Designing a minibinder for a Haladaptatus glycerol dehydratase reactivase subunit

The binder covers a surface of strands and loops, where hydrophobic side chains lie among several arginines. The target is a glycerol dehydratase reactivase beta/small subunit family protein from an unclassified Haladaptatus.

Target sequence: MSNTVPSLRPQILVYHHGGRCDVLDFVEYGIEEEGVPWQVERIPRDELLMVANMAAEDSRLGIGIAIGDGNPSRIVLQHERMPEEQPIFDLSSPTTTQARLLGANSARLAKRTPLKRIRE

Starting binder, 66 residues: SEDVAARVAAMSKAEAERLAAEIVRRLREGGLSDEEVGSLKHELHMLQIIQGVKLSPEDYEILQNA

In silico complex, binder last:
Amino acid sequence: MSNTVPSLRPQILVYHHGGRCDVLDFVEYGIEEEGVPWQVERIPRDELLMVANMAAEDSRLGIGIAIGDGNPSRIVLQHERMPEEQPIFDLSSPTTTQARLLGANSARLAKRTPLKRIRE
Amino acid sequence: SEDVAARVAAMSKAEAERLAAEIVRRLREGGLSDEEVGSLKHELHMLQIIQGVKLSPEDYEILQNA
């Protein structure tokens, strides 16, 4: 039984498929730099659009991130008000720089401040 | 300085849809600075989140690739 009720706290939720990896670390760095609380949980499901939507709906901030460690790897940033099939960001094979920017943007979305452009 | 979320919340649905189309057009045309792109994407996301503006798959791809 999961003891997780991260939804009881106003936090960005980060659901990752696999174990800890550089992409996850850099997402966390990006969120931390912007000063918004977050919680990480392992959700080993492949349907990353659905997982990101679930994370956003579970979040009291309405913001979720799904991280897949498949081939290619993928990060999805979602808001609870967006359609599941149209996330805010959907990055294939992200670099650690892109992961950090996505993390920062999740926090900026929570604060309703302008997003940073993510370049390839 | 300006509160984009408040401006978007005050719009009619028709105004929000027109602004979203204009933002997509500007993103498609290109030639924008990184700051301009960031600001336009922010405004478009507020239109989607607050006003429920829906993008066609084609327009969504423009937004994602900007």
């Amino acid at each position: 039984m999961s003891n997780t009720v991260p939804s009881l706290r106003p936090q960005i939720l980060v659901y990752h498929h696999g174990g800890r990896c550089d992409v996850l670390d850099f997402v966390e760095y990006g969120i931390e730099e912007e000063g918004v609380p977050w919680q990480v949980e392992r959700i080993p499901r492949d349907e990353l659009l659905m997982v990101a939507n679930m994370a956003a709906e579970d979040s009291r901030l309405g913001i979720g991130i799904a991280i897949g460690d498949g081939n290619p790897s993928r990060i999805v940033l979602q808001h609870e008000r967006m359609p599941e099939e149209q996330p805010i960001f959907d990055l294939s094979s992200p670099t650690t720089t892109q992961a950090r920017l996505l993390g920062a943007n999740s926090a900026r979305l929570a604060k309703r401040t302008p997003l940073k452009r993510i370049r390839e | 300085s300006e509160d984009v979320a408040a401006r978007v919340a005050a719009m009619s649905k028709a105004e929000a849809e027109r602004l979203a189309a204009e933002i997509v057009r500007r993103l498609r045309e290109g030639g924008l600075s990184d700051e301009e792109v960031g600001s336009l994407k922010h405004e478009l996301h507020m239109l989607q989140i607050i006003q429920g503006v829906k993008l066609s798959p084609e327009d969504y791809e423009i937004l994602q690739n900007a």

All structures and binding outcomes here are computed predictions, with no affinity measurements behind them. Each trial makes substitutions in the reference, meaning the best design so far, and is compared with it.

1. Is the I49L+Q64L variant predicted to bind more strongly or more weakly than the reference? Far more weakly. In the reference, I49 on the binder's third helix rests against target H79, R81 and M82, while Q64 on the fourth only grazes target residues 87 to 90. The variant has no reliable docked position, and the two substitutions cannot be judged separately.

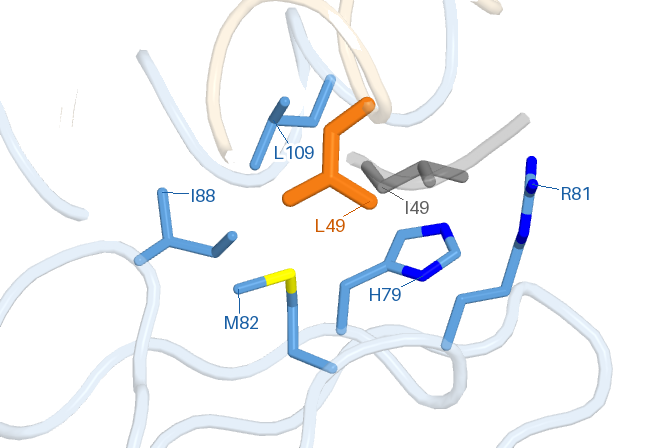
I49L near target H79, R81 and M82, with the old side chain gray, the new one orange and target residues blue. Here and below, any dashes link polar atoms that lie close in one sampled model; the description keeps to bonds found in a majority of the models.

2. Is I49S a gain or a loss for modelled binding? Seemingly a large loss, and no dependable pose emerges. Small, polar serine probably cannot replace the hydrophobic bulk that isoleucine sets against target H79, R81 and M82.

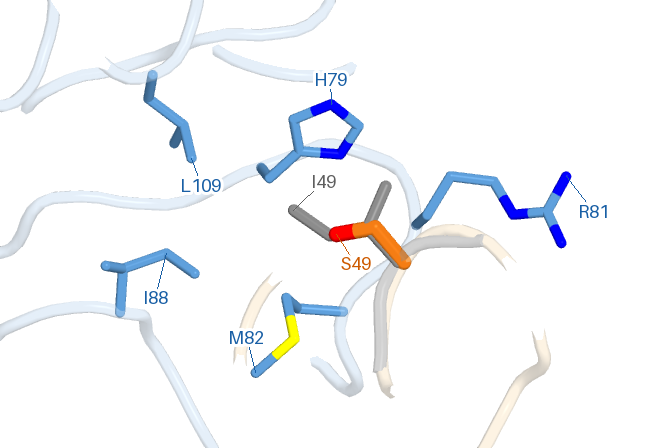
I49S laid onto the earlier design's pose, near target H79, R81 and M82.

3. Which direction does predicted binding move with P57V? Sharply downward, leaving the binder's placement uncertain. P57, in the binder's fourth helix, only brushes target Q86, so contacts do not explain this. Proline's rigid backbone may help shape this part of the binder.

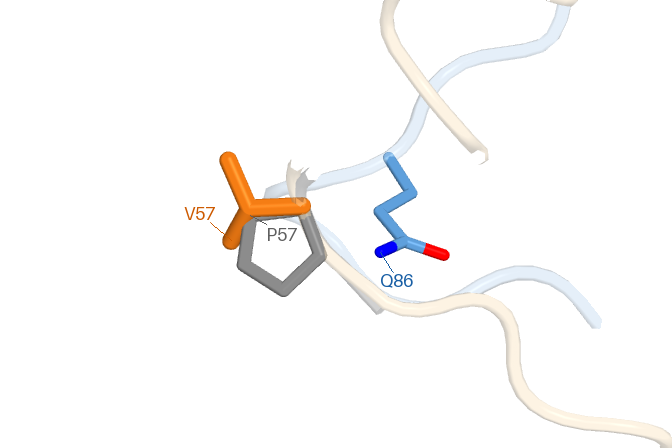
P57V beside target Q86.

4. Gain, loss or no change from L55R+P57S? A predicted loss. Binder loop residue 55 keeps its backbone hydrogen bond to target Q86, and S57 skims Q86 as proline does. The contacts offer no explanation, though the local fold could be less well supported.

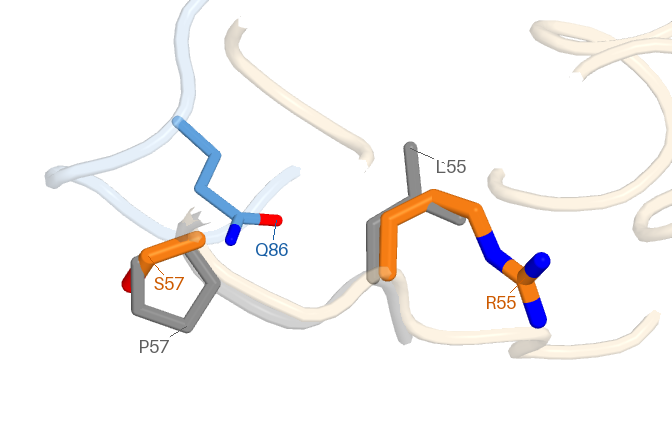
L55R+P57S beside target Q86.

5. Is Y60I expected to be a stronger or weaker binder? Much weaker. Y60, in the binder's fourth helix, lies against target Q86 and P87 and hydrogen-bonds to the P87 backbone. Isoleucine keeps only the Q86 contact, apparently lacking the reach of the aromatic side chain.

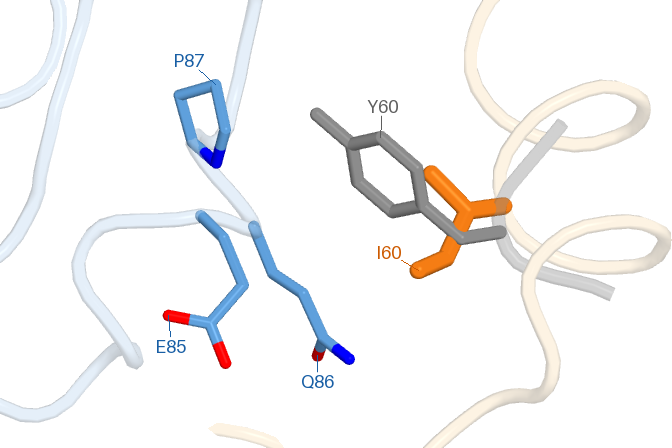
Y60I near target E85, Q86 and P87.

6. Does M46A+I49T+L55A+A66F count as a gain or a loss? A heavy predicted loss, with no trustworthy pose. In the reference, binder M46 and A66 lightly touch target L109 and R117 respectively, and L55 bonds to target Q86 through its backbone. Disturbing I49's packing is a plausible cause, but any of the four could contribute.

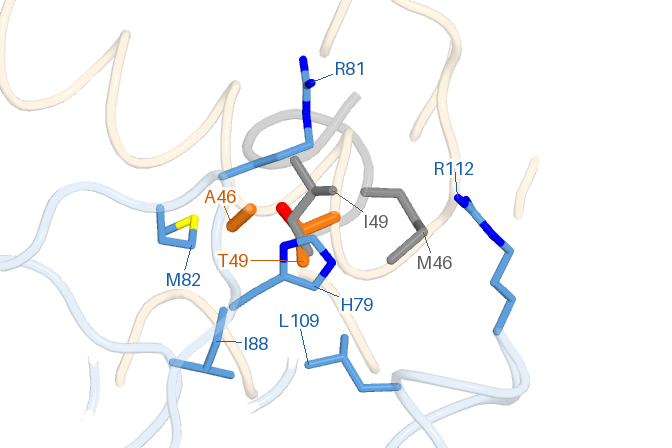
I49T and M46A near target H79, R81, M82, L109 and R112.

7. Which way does computed binding go with I49V? Steeply downward. Valine still meets target H79 and M82 but loses R81, and the binder sits differently. Since even one carbon less is costly, this site seems to need isoleucine's particular length and shape.

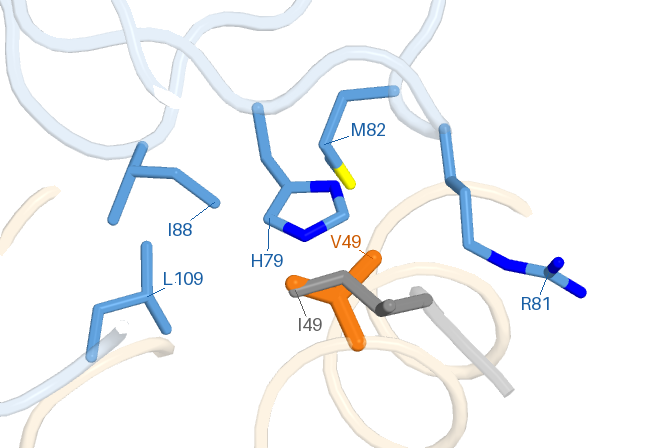
I49V near target H79, R81 and M82.

8. Gain, loss or no change from Q48M? A predicted gain, and it becomes the reference. Both side chains lean from the third helix onto target M82, but methionine presumably makes a better nonpolar partner than a polar amide. The gain comes although binder D34 stops packing on target R117, and binder H42 on target R112.

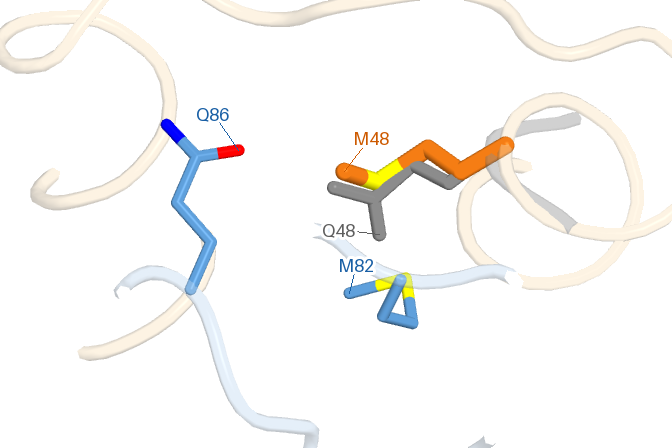
Q48M near target M82 and Q86.

9. Is H45Y+L63A stronger or weaker in the prediction? Stronger, so both substitutions carry forward. Binder H45 contacts target I88, whereas tyrosine spans M82, I88 and L115 and hydrogen-bonds to the I88 backbone. The packing of binder D34 and H42 returns, and binder Q64 bonds to the target D90 backbone. Residue 63 makes no lasting contact, so the larger ring is the likelier cause, though it is not tested alone.

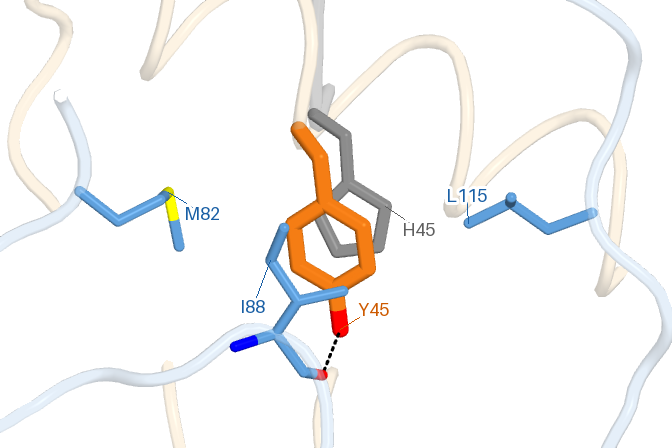
H45Y near target M82, I88 and L115.

10. Would D34N+V37L be a gain or a loss? Seemingly a large loss in modelled binding. On the binder's third helix, D34 forms salt bridges with target R117 and R119, while neutral asparagine only packs against and hydrogen-bonds to R117. L37 meets R117 as valine does. Binder H42 loses target L115, and new hydrogen bonds elsewhere do not compensate. The missing charge is the likely problem, although leucine may contribute.

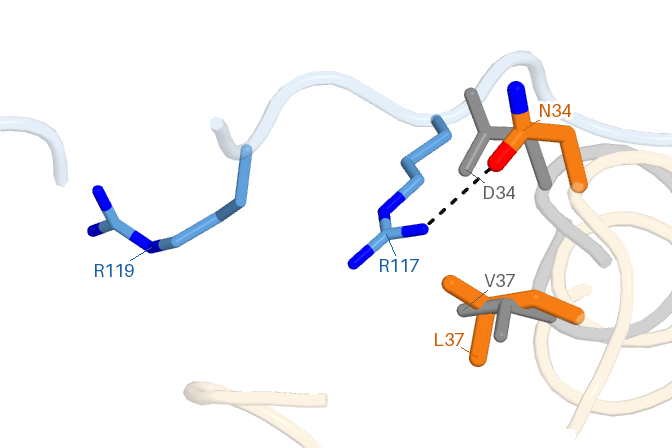
D34N+V37L near target R117 and R119.

11. Where does predicted binding head with M46V+E61R+I62T+A63M? Downward. Binder residue 46 loses its faint touch on target L109, and residues 61 to 63 have no persistent target contact before or after. That explains little, but valine and threonine both suit helices poorly and might unsettle the binder.

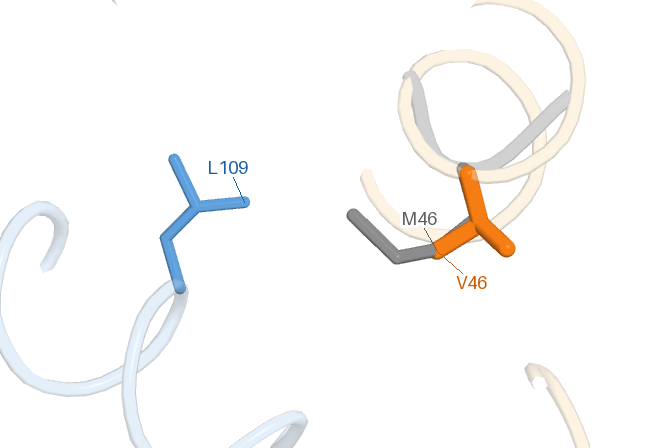
M46V beside target L109.

12. Gain, loss or no change from S12T+S39A+H42F+E61R? A computed gain, making this the new reference. Binder F42 covers target R112, T113, P114 and L115, as histidine does, but its more hydrophobic ring may suit the proline and leucine better. Binder residue 39 still only grazes target P114 and L115, residues 12 and 61 make no steady contact, and Q64 loses its bond to target D90. No single substitution can take the credit.

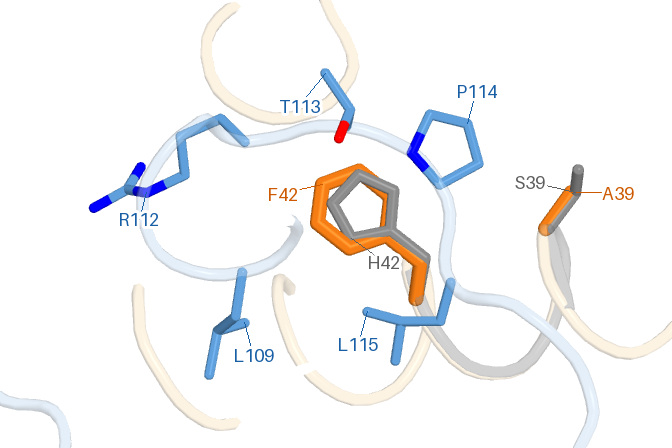
H42F and S39A near target R112, T113, P114 and L115.

13. Should A6V+F42H+M46A+A63L bind more strongly or more weakly? More weakly, by prediction. The restored histidine meets the same target residues as F42, but alanine gives up the packing that binder M46 now makes on target R112. Binder residues 6 and 63 have no regular target contact. Less hydrophobic coverage at 42, 46 or both could be responsible.

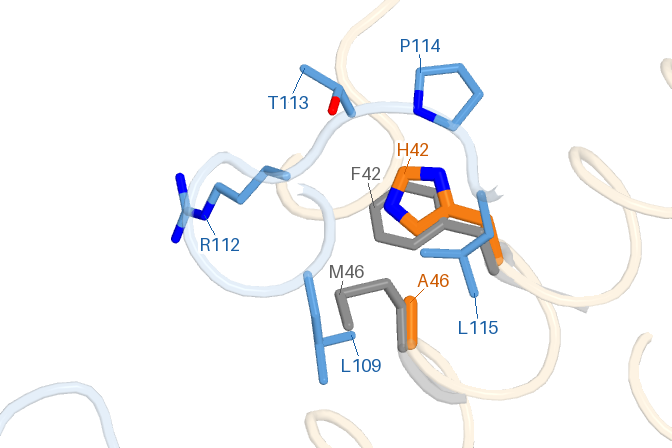
F42H and M46A near target L109, R112, P114 and L115.

14. Is Y45F a gain or a loss? Seemingly neither, as predicted binding is about level, and Y45 stays. Phenylalanine preserves the packing on target M82, I88 and L115 but drops the hydrogen bond to I88, and binder Q64 loses one to the target P87 backbone. The ring appears to matter more than its hydroxyl.

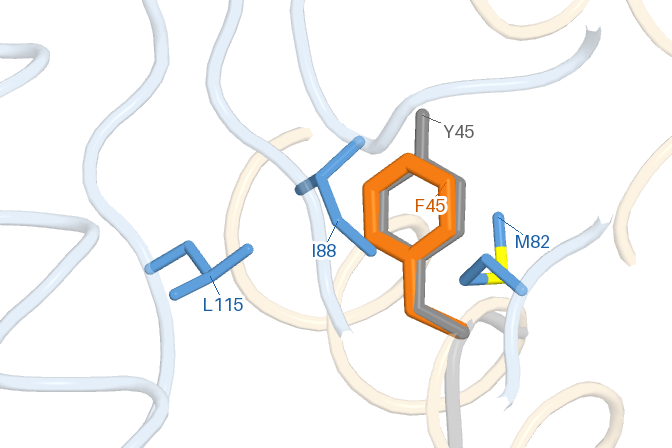
Y45F near target M82, I88 and L115.

15. Which direction does modelled binding take with F42N+M48Q+I50A+A66M? Far downward. Binder N42 hydrogen-bonds to the target L115 backbone but leaves R112 and T113, and Q48 puts a polar group back against target M82. Binder A50 only brushes the target, while Y45 loses both M82 and its bond to I88. New links from binder M66 to target R117 and binder K54 to target P83 and E85 apparently cannot offset the poorer packing.

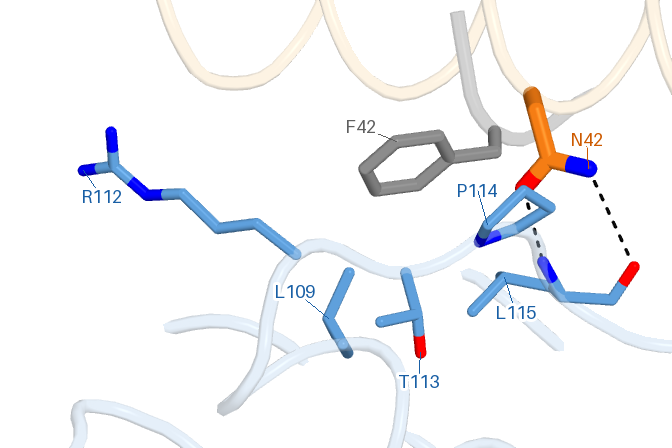
F42N near target R112, T113, P114 and L115.

16. Gain, loss or no change from D34G+F42Y? A predicted loss. Binder Y42 adds packing on target L109 and a hydrogen bond to the R112 backbone, but G34 forfeits the salt bridges with target R117 and R119. As with D34N, removing the charge probably hurts, and glycine may also loosen the helix.

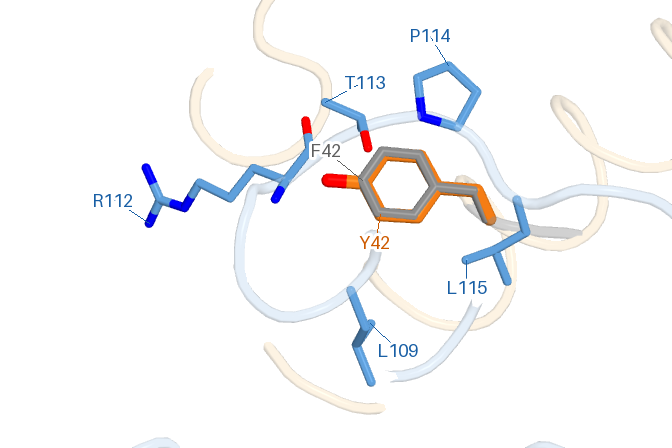
F42Y near target L109, R112, P114 and L115.

17. Is L32V+F42Y+M48F+Y60F a stronger or weaker binder in the model? Weaker. Binder Y42 again reaches target L109, F48 stays on target M82, and V32 loses a light touch on target R117. Binder F60 gains M82 but cannot hydrogen-bond to the target P87 backbone. Binder K41 picks up target F89, while Q64 loses its bond to target I88. The lost hydrogen bonds may matter, but so might Y42, which appears only in losing combinations.

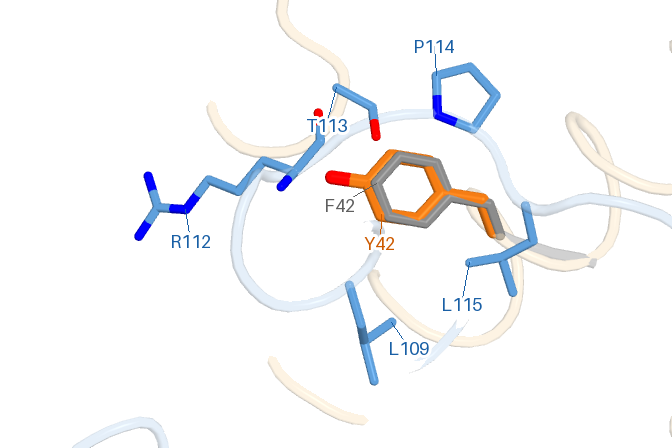
F42Y shown against target L109, R112, T113, P114 and L115.

The best design overall comes from trial 12 and carries S12T+S39A+H42F+H45Y+Q48M+E61R+L63A. It is predicted to bind far better than the starting design, with a confidently modelled interface.

Final binder: SEDVAARVAAMTKAEAERLAAEIVRRLREGGLSDEEVGALKFELYMLMIIQGVKLSPEDYRIAQNA

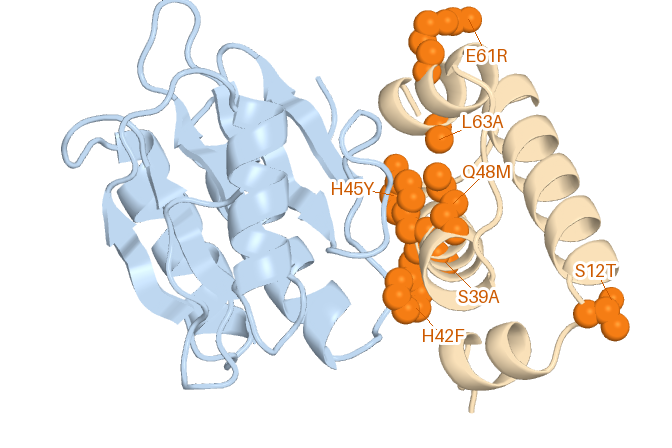
The final complex, with the target pale blue, the binder pale orange and side chains that differ from the start as orange spheres.

For this target, the predictions favor a hydrophobic face on the binder's third helix. That means isoleucine at 49 against target H79, R81 and M82, methionine at 48 against M82, and tyrosine or phenylalanine at 45 across M82, I88 and L115. With less certainty, they favor phenylalanine at 42 over target residues 112 to 115 and methionine at 46 against R112.

Around that face, they favor aspartate at binder position 34 for target R117 and R119, with V37 packing alongside. They also favor keeping P57 and Y60 near target Q86 and P87, where the binder's L55 backbone and Q64 add hydrogen bonds. The changes to avoid are shrinking I49, replacing P57, removing the ring at 60 and, probably, neutralizing D34 or trading hydrophobic packing for extra polar contacts.